Scientist: The target is a glycoside hydrolase from a Lentisphaerota bacterium, possibly just one domain of it: MNKKEKSTKVVKSTRSSTKEGAAVKKKRHVFFIQAETGSTVSVAGSFNDWKPNDKIMKDKNGEGTFQCTVLLAPGSYQYKFCINETWCIDPNNPKFTPNDMGTLNSVLDIE

The starting nanobody, numbered sequentially like the target, is: QVQLVESGGGSVQAGGSLRLSCAASGVTGRLEEIGWFRQAPGKQREFVAAIIVFTRTTYYADSVKGRFTITRDNAKNTMYLQMDSLKPEDTAVYYCNAVEYLSPGDYVAYWGQGTQVTVSS

This is the structural model for those sequences.
């Protein structure tokens, strides 16, 4: 029998420890992916609460190379691209992680 | 409503080969992340291999790289796992998995019931 599995959002504890006053240097990172010209492309991940259509990627040269730049503090991030409503991991990044739902996310480490 | 049915499991001596099949039915949307997980008794389910249909890329767990090959037959809506150079450590129940994408940020995972693979030394 096939099992249907659904992600459940757990209310996150707000007691995370915050070290106020510490300067966090952000690094510029460029996401890119090849897609058909005219596509709607965005990147979502742990850095933007997985919001689709928030970090919109642009095809500046009309050649299907979609890019956007984000500023990220050092850390490990998971992400996916959304291309015309299809989610996919980054084919040019060999780093990935599976989760309990059986999906894969791309992994980005910022030093 | 997607249903996944595994087949091809069985017993084999170490060094042998098996080919698992996973047939999908009831698909109305797009299945995108299609693959295999496995679970040995007393252990957590672990990732084995996946195909990302949109990008036509494959991914493998380090423990199976070079020994296992995942392929897909679109005409039959069937996915395969060719398992070569089997080791006793590959003994587990193997589950077919597929993810159907419904809308941005919204997806459903489907699992088969599993097929037993036993590798004896």
């Amino acid at each position: 029998m096939n099992k249907k599995e659904k992600s459940t959002k757990v209310v996150k504890s707000t007691r995370s420890s915050t070290k106020e006053g510490a300067a966090v240097k952000k690094k510029r990172h460029v996401f890119f992916i090849q897609a058909e010209t005219g596509s709607t492309v965005s990147v979502a991940g742990s850095f933007n609460d997985w919001k689709p259509n928030d970090k919109i990627m642009k095809d500046k040269n009309g050649e299907g190379t979609f890019q956007c730049t984000v500023l990220l503090a050092p850390g490990s991030y998971q992400y996916k691209f959304c291309i015309n409503e299809t989610w996919c991991i980054d084919p040019n990044n060999p780093k990935f992680t599976p989760n309990d739902m059986g999906t894969l996310n791309s992994v980005l480490d910022i030093e | 409503q997607v249903q996944l049915v595994e087949s091809g499991g069985g017993s084999v001596q170490a060094g042998g080969s098996l080919r698992l099949s996973c047939a999908a039915s009831g698909v109305t949307g797009r299945l995108e992340e299609i693959g295999w997980f496995r679970q040995a008794p007393g252990k957590q389910r672990e990732f084995v291999a996946a195909i990302i249909v949109f990008t036509r890329t494959t991914y493998y767990a380090d423990s199976v790289k070079g020994r296992f090959t995942i392929t897909r037959d679109n005409a039959k809506n069937t996915m395969y796992l060719q398992m070569d150079s089997l080791k006793p450590e590959d003994t587990a129940v193997y589950y077919c998995n597929a993810v159907e994408y419904l809308s941005p940020g919204d997806y459903v995972a489907y699992w088969g019931q599993g097929t037993q693979v036993t590798v004896s030394s």

All structures here, and all verdicts on binding, are computed rather than measured.

I only have budget for variants predicted to improve binding. Does Y101P/S103A in CDR3 qualify? Binder Y101 rests against target W87, while S103 has no stable contact.

Colleague: It doesn't; predicted binding goes down. Neither new residue holds a contact. Proline probably cannot replace an aromatic ring against tryptophan, and it also constrains the loop.

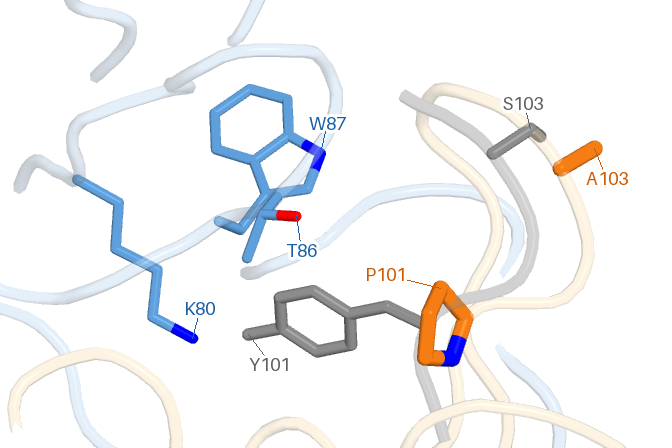
Y101P/S103A near target K80, T86 and W87, with old side chains gray, new ones orange and target residues blue. The close-ups each come from a single predicted structure, whose polar contacts are dashed; some don't hold up in repeat predictions, and the text doesn't count them.

Scientist: In CDR2, F54 touches target I83, T86 and C88, and Y59 touches target I89, F96 and L104. Is F54S/Y59F predicted to outperform the starting design?

Colleague: No, it underperforms badly, and no reliable binding pose emerges. Serine gives up hydrophobic bulk and phenylalanine lacks tyrosine's hydroxyl, but without a pose I can't say which matters.

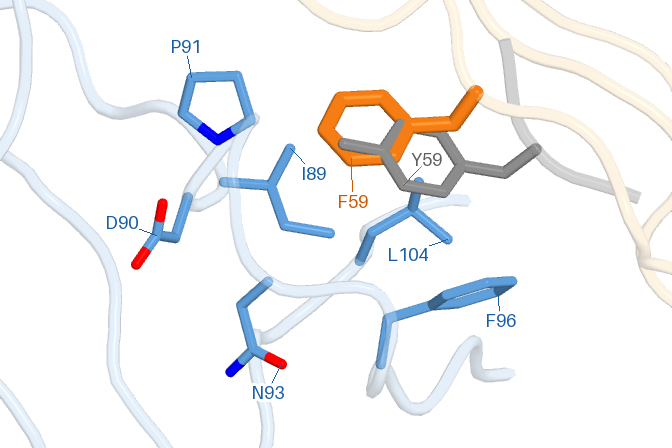
Y59F with target I89, P91, F96 and L104.

Scientist: Rate R30G/Y101F as positive, negative or null for predicted affinity. R30, in CDR1, hydrogen-bonds to target T86, and Y101 lies against target W87.

Colleague: Strongly positive, most likely, making this the best design so far. G30 has no lasting contact, but F101 packs against target K80, W87 and T103, and binder E32 gains a hydrogen bond to the target's W87 backbone. The less polar ring may settle better there, though either swap could be responsible.

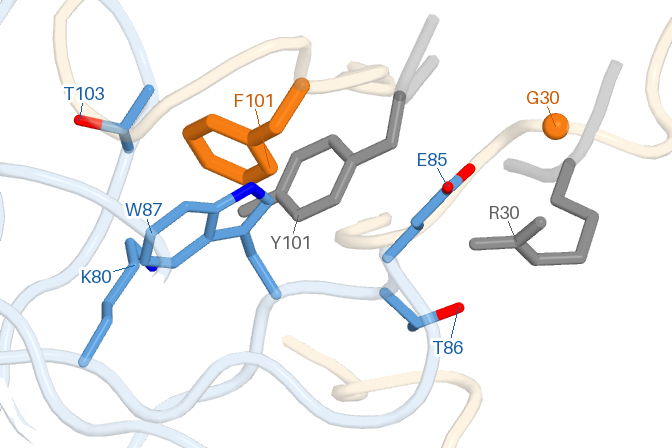
R30G/Y101F with target K80, T86, W87 and T103.

Scientist: Does T55W/D106S gain or lose predicted affinity against that design? T55, in CDR2, touches target C88 and P91; D106, in CDR3, grazes target S7.

Colleague: It loses affinity. W55 keeps those contacts, adds target I33 and I83, and hydrogen-bonds to the target's I89 backbone, while S106 holds nothing. But binder E32 loses its hold on target T86 and W87, so the bulky indole may gain contacts at another site's expense.

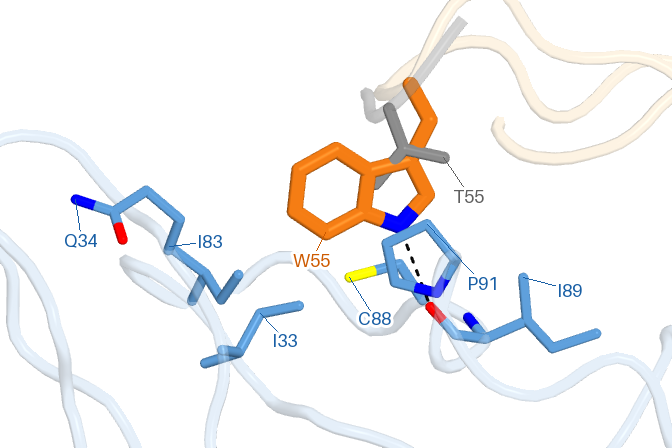
T55W with target I33, I83, C88, I89 and P91.

Scientist: In CDR3, S103 brushes target W87, and G105 brushes target S7, K9 and V10. Does S103T/G105N weaken predicted binding?

Colleague: No, it strengthens it, and both swaps carry forward. Binder T103 only skims target P52 and W87, but N105 packs against target W50. Having a side chain to cover that exposed-looking ring plausibly helps, although the swaps aren't separated.

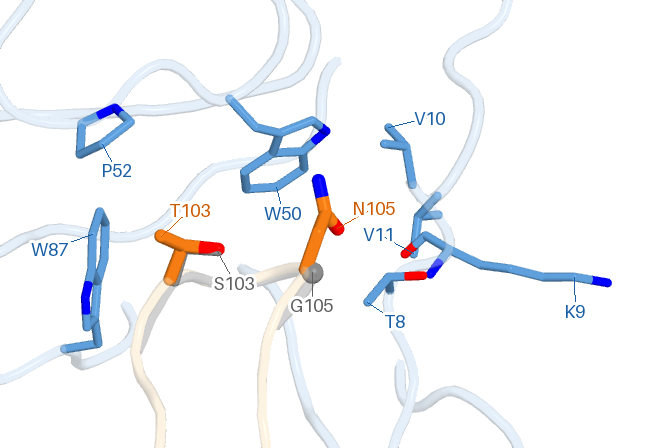
S103T/G105N with target W50, P52 and W87.

Scientist: Would A50H/Y107R qualify as a predicted improvement? A50, in CDR2, contacts target L104, and Y107, in CDR3, contacts target M101 and T103.

Colleague: It wouldn't; predicted binding falls. H50 hydrogen-bonds to the target's G102 backbone, and R107 lies against target W87 and M101. That puts its positive charge near target K80, which is probably unfavorable. Binder E32 also trades its W87 backbone bond for a salt bridge with that lysine.

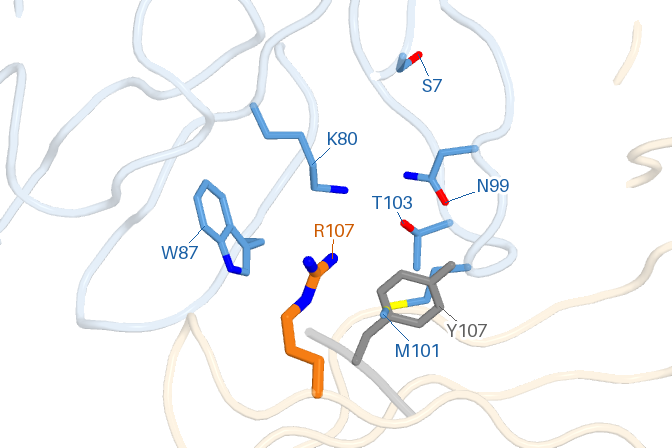
Y107R with target K80, W87, M101 and T103.

Scientist: Is F54Y/T103V expected to outperform the best design so far? F54 now touches target I83 and T86, and binder T103 skims target P52 and W87.

Colleague: No, they perform alike, so neither swap is kept. Y54 makes the same contacts, and V103 sits more closely against target P52 and W87. Both swaps roughly preserve shape, which may explain the tolerance.

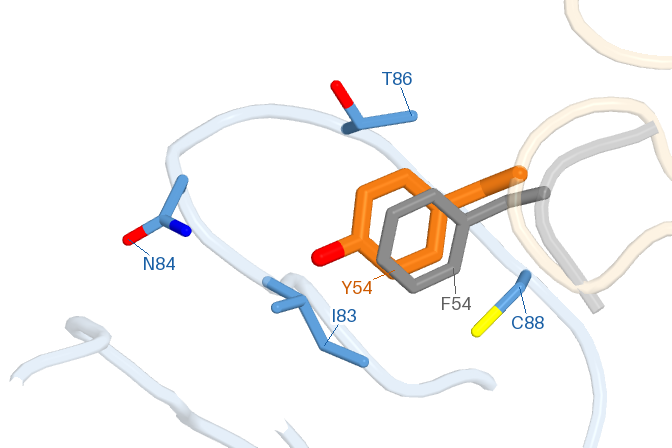
F54Y with target I83, T86 and C88.

Scientist: How would you rate E32R/P104L for predicted affinity? E32, in CDR1, touches target T86 and bonds to the W87 backbone. P104, in CDR3, nestles against target W50, K80 and W87.

Colleague: Strongly negative, most likely. R32 keeps only the T86 contact. L104 moves to target P52, C82 and E85, with a backbone hydrogen bond to W87. Reversing a charge and pulling proline from between the tryptophans could each be costly.

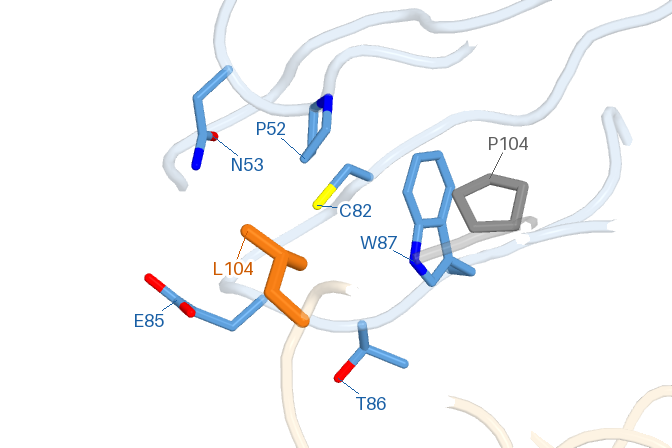
P104L with target P52, C82, E85 and W87, the old binder laid onto the new pose.

Scientist: Does T55S/Y107R gain or lose modelled affinity? T55 sits against target C88 and P91, and Y107 against target M101 and T103.

Colleague: It loses affinity. S55, lacking threonine's methyl, no longer holds either contact. R107 makes a backbone hydrogen bond with target S7 but again approaches target K80. A second loss with this arginine supports charge repulsion without isolating it.

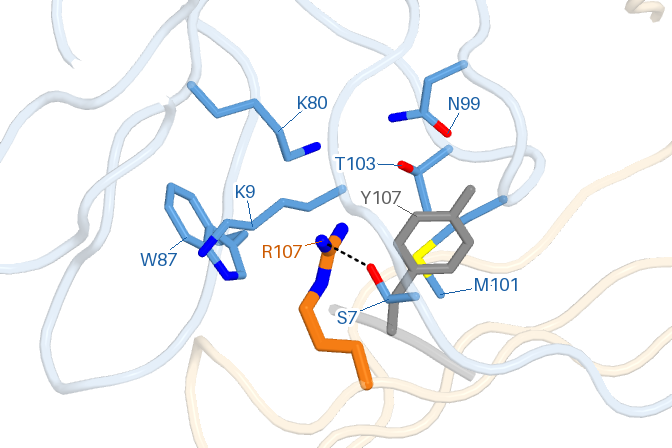
Y107R with target S7, K80, W87 and M101.

Scientist: Is T103G/N105P predicted to weaken binding? Binder T103 lightly touches target P52 and W87, and N105 leans on target W50.

Colleague: Yes, by a lot. G103 just brushes target E85, and P105 leaves W50, making a backbone hydrogen bond with target V10. Binder E32 loses its T86 and W87 contacts too. Flexible glycine and rigid proline probably reshape the loop.

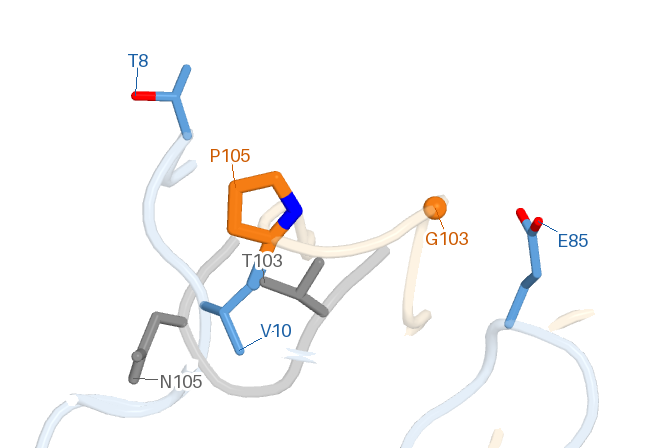
T103G/N105P with target T8, V10 and E85, the old binder laid onto the new pose.

Scientist: Does P104V/A109R earn a place in my budget on predicted binding? P104 contacts target W50, K80 and W87; A109, also in CDR3, grazes target M101.

Colleague: It doesn't; predicted binding drops sharply. V104 keeps the same partners. R109 hydrogen-bonds to the target's G102 backbone, while binder F37 and N97 lose their contacts with that glycine. Arginine may displace them, or the loop may need proline's rigidity.

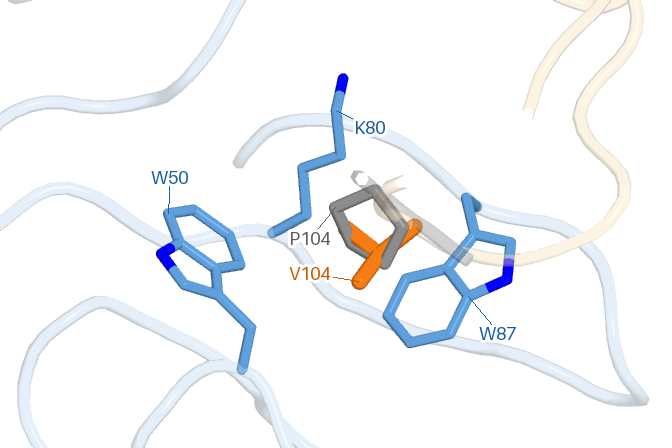
P104V with target W50, K80 and W87.

Scientist: Should E32T/T103V outperform the best design so far in the predictions? E32 holds target T86 and the W87 backbone, while binder T103 skims target P52 and W87.

Colleague: No, it falls far short. T32 only brushes T86 and W87, and V103 brushes W87. Since T103V was tolerated alongside F54Y, I suspect E32T: threonine is probably too short to make glutamate's hydrogen bond.

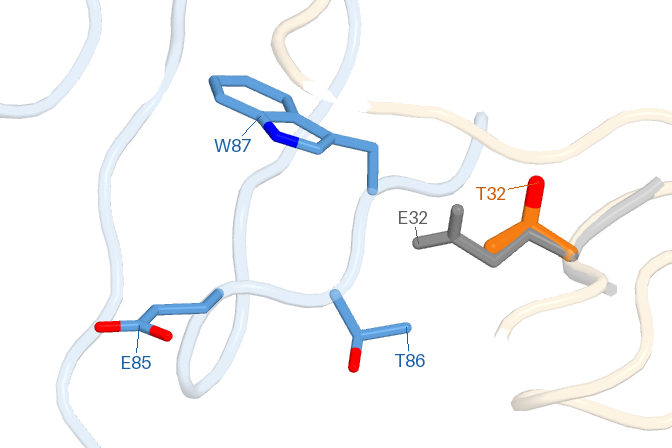
E32T with target E85, T86 and W87.

Scientist: Is E32W/F54M positive, negative or null for predicted affinity? E32 has that same hold on target T86 and W87, and F54 touches target I83 and T86.

Colleague: Negative, most likely. W32 packs against T86 and W87 without the hydrogen bond, while M54 keeps its predecessor's contacts and adds target C88. Methionine suits that largely nonpolar patch, so the missing bond seems the likelier cost.

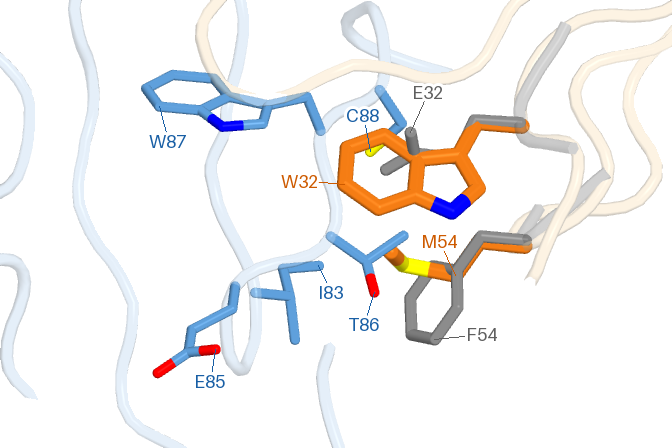
E32W/F54M with target I83, T86, W87 and C88.

Scientist: Is affinity predicted to rise or fall with E33T/Y107K? E33, in CDR1, forms a salt bridge with target K80, touches target L104 and hydrogen-bonds to its backbone. Y107 covers target M101 and T103.

Colleague: It falls steeply. T33 merely packs against target T103, and K107, like the arginine, lands near target K80. Binder E32 takes over the salt bridge but abandons its W87 backbone bond. Removing an acid while adding a base probably suits this lysine poorly.

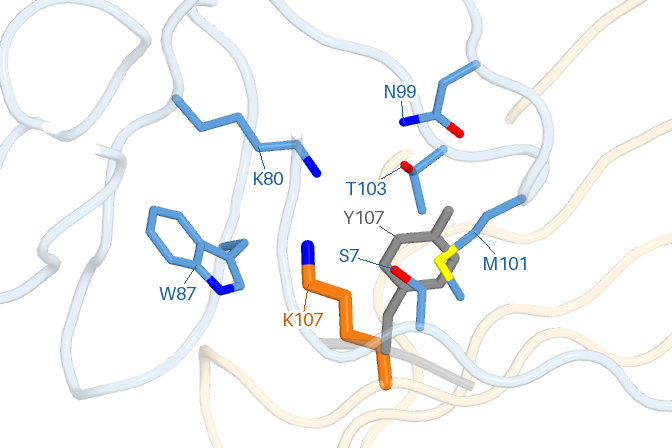
Y107K with target S7, K80, W87 and M101.

Scientist: Does I52T/A109V weaken modelled binding? I52, in CDR2, packs against target C88 and I89, and A109 grazes target M101.

Colleague: Yes, it does. V109 makes a backbone hydrogen bond with target E5, but T52 only skims target I89, and binder E32 loses its W87 bond. A smaller, more polar residue at 52 probably covers that hydrophobic surface less well.

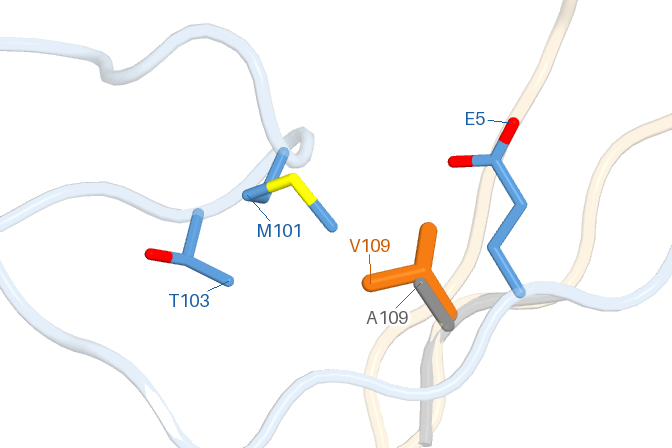
A109V with target E5, M101 and T103.

Scientist: Would F54L/N105L qualify as a predicted improvement? F54 rests on target I83 and T86, and N105 on target W50.

Colleague: It qualifies; predicted binding goes up, and this becomes the best design so far. L54 adds target C88 to the old contacts. L105 stays against W50, and both it and binder Y107 gain hydrogen bonds to target S7 through their backbones. Leucine plausibly suits both nonpolar surfaces, but the credit can't be divided.

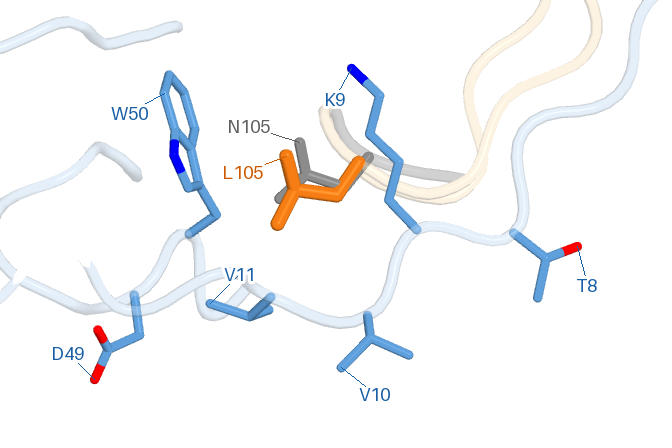
N105L with target K9, V10, D49 and W50.

Scientist: Is L102F/D106I, in CDR3, predicted to outperform that design? Binder L102's backbone hydrogen-bonds to target W87, and D106 grazes target S7.

Colleague: No, they perform alike, so the swaps are dropped. F102 keeps the bond, as a backbone contact can whatever the side chain, and I106 has no stable partner. Neither side chain seems to contribute much.

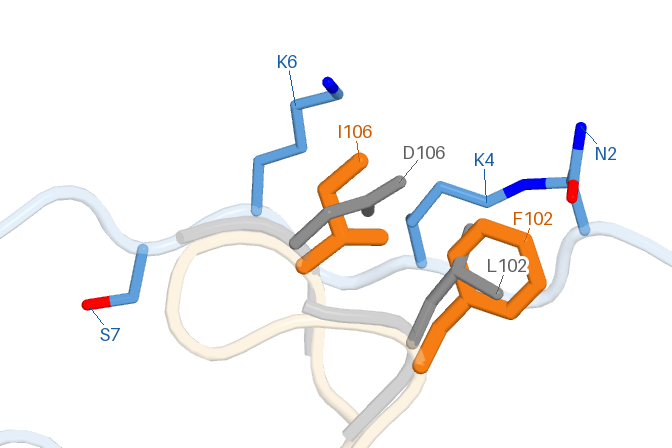
L102F/D106I with target K4, K6 and S7.

Scientist: Rate Y107P/Y110N for predicted affinity. Y107 now pairs backbones with target S7 and packs against target S7, M101 and T103. Y110, also in CDR3, lies against target K4.

Colleague: Negative, most likely, and the pose shifts. P107 keeps M101 and T103 but loses S7, perhaps because proline has no backbone NH to donate. N110 no longer holds K4. Both changes probably loosen the grip on the target's N-terminal stretch.

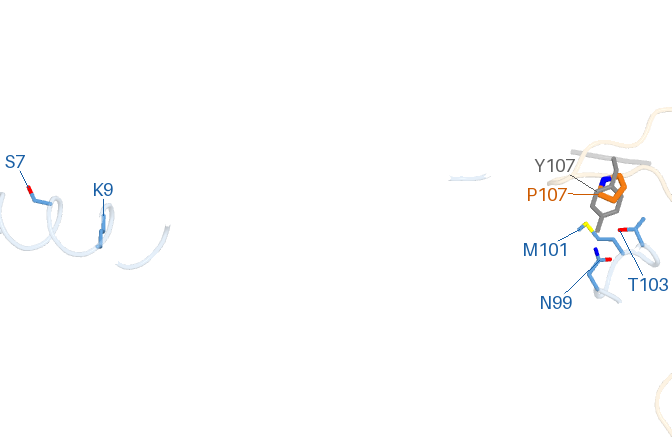
Y107P with target S7, M101 and T103.

Scientist: Does E32A/Y107N gain or lose predicted affinity? E32 touches target T86 and bonds to the W87 backbone, and Y107 spans target S7, M101 and T103.

Colleague: It loses a great deal. A32 only brushes T86 and W87, and N107 retains just M101. Losing a hydrogen-bonding carboxylate and a broad ring together probably weakens two separate parts of the interface.

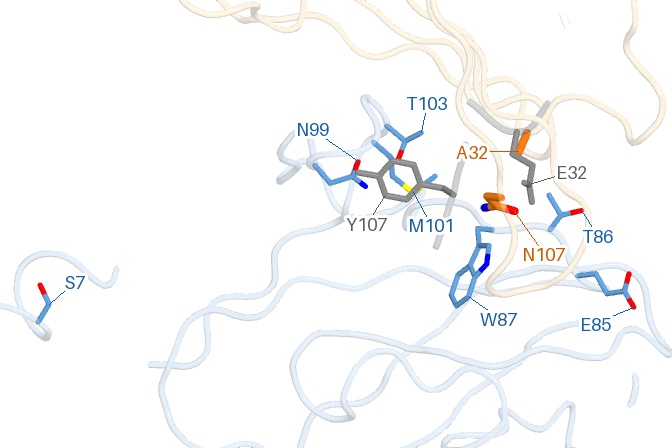
E32A/Y107N with target S7, T86, W87, M101 and T103.

Scientist: Which design comes out best overall?

Colleague: The one carrying R30G/F54L/Y101F/S103T/G105L, predicted to bind far better than the start, with a confidently modelled interface. Its sequence is: QVQLVESGGGSVQAGGSLRLSCAASGVTGGLEEIGWFRQAPGKQREFVAAIIVLTRTTYYADSVKGRFTITRDNAKNTMYLQMDSLKPEDTAVYYCNAVEFLTPLDYVAYWGQGTQVTVSS

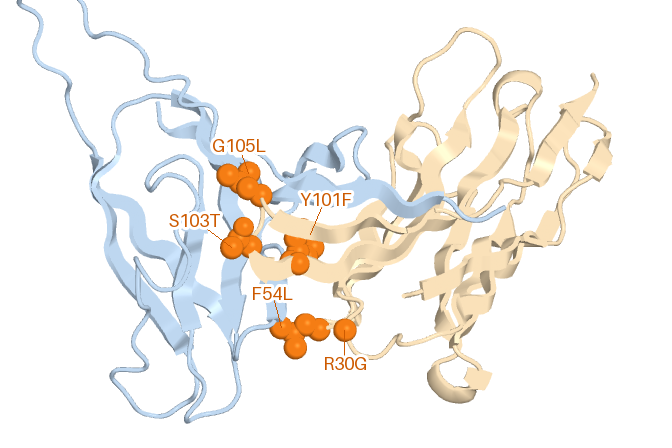
The final complex, with the target pale blue, the binder pale orange and side chains that differ from the start as orange spheres.

Scientist: So what does this target want from a binder?

Colleague: The predictions favor acids at binder positions 32 and 33, with E32 bonding to the target's W87 backbone and E33 pairing with target K80. Around target W50, K80 and W87, they favor phenylalanine at binder 101, proline at 104 and leucine at 105, with threonine or valine tolerated at 103.

Along target I83 to P91, they favor nonpolar packing from binder I52, L54 and the methyl of T55, while binder F47 and Y59 cover target F96 and L104. Binder Y107 to W111 hold the target's N-terminal stretch through backbone bonds and packing, with tyrosine favored at 107.

They disfavor replacing E32, putting a positive charge at 107 near target K80, shrinking the CDR2 contacts to small polar residues, and moving prolines into or out of CDR3. Extra contacts alone don't ensure better predicted binding. Because the swaps came in pairs, each single-position preference remains an inference.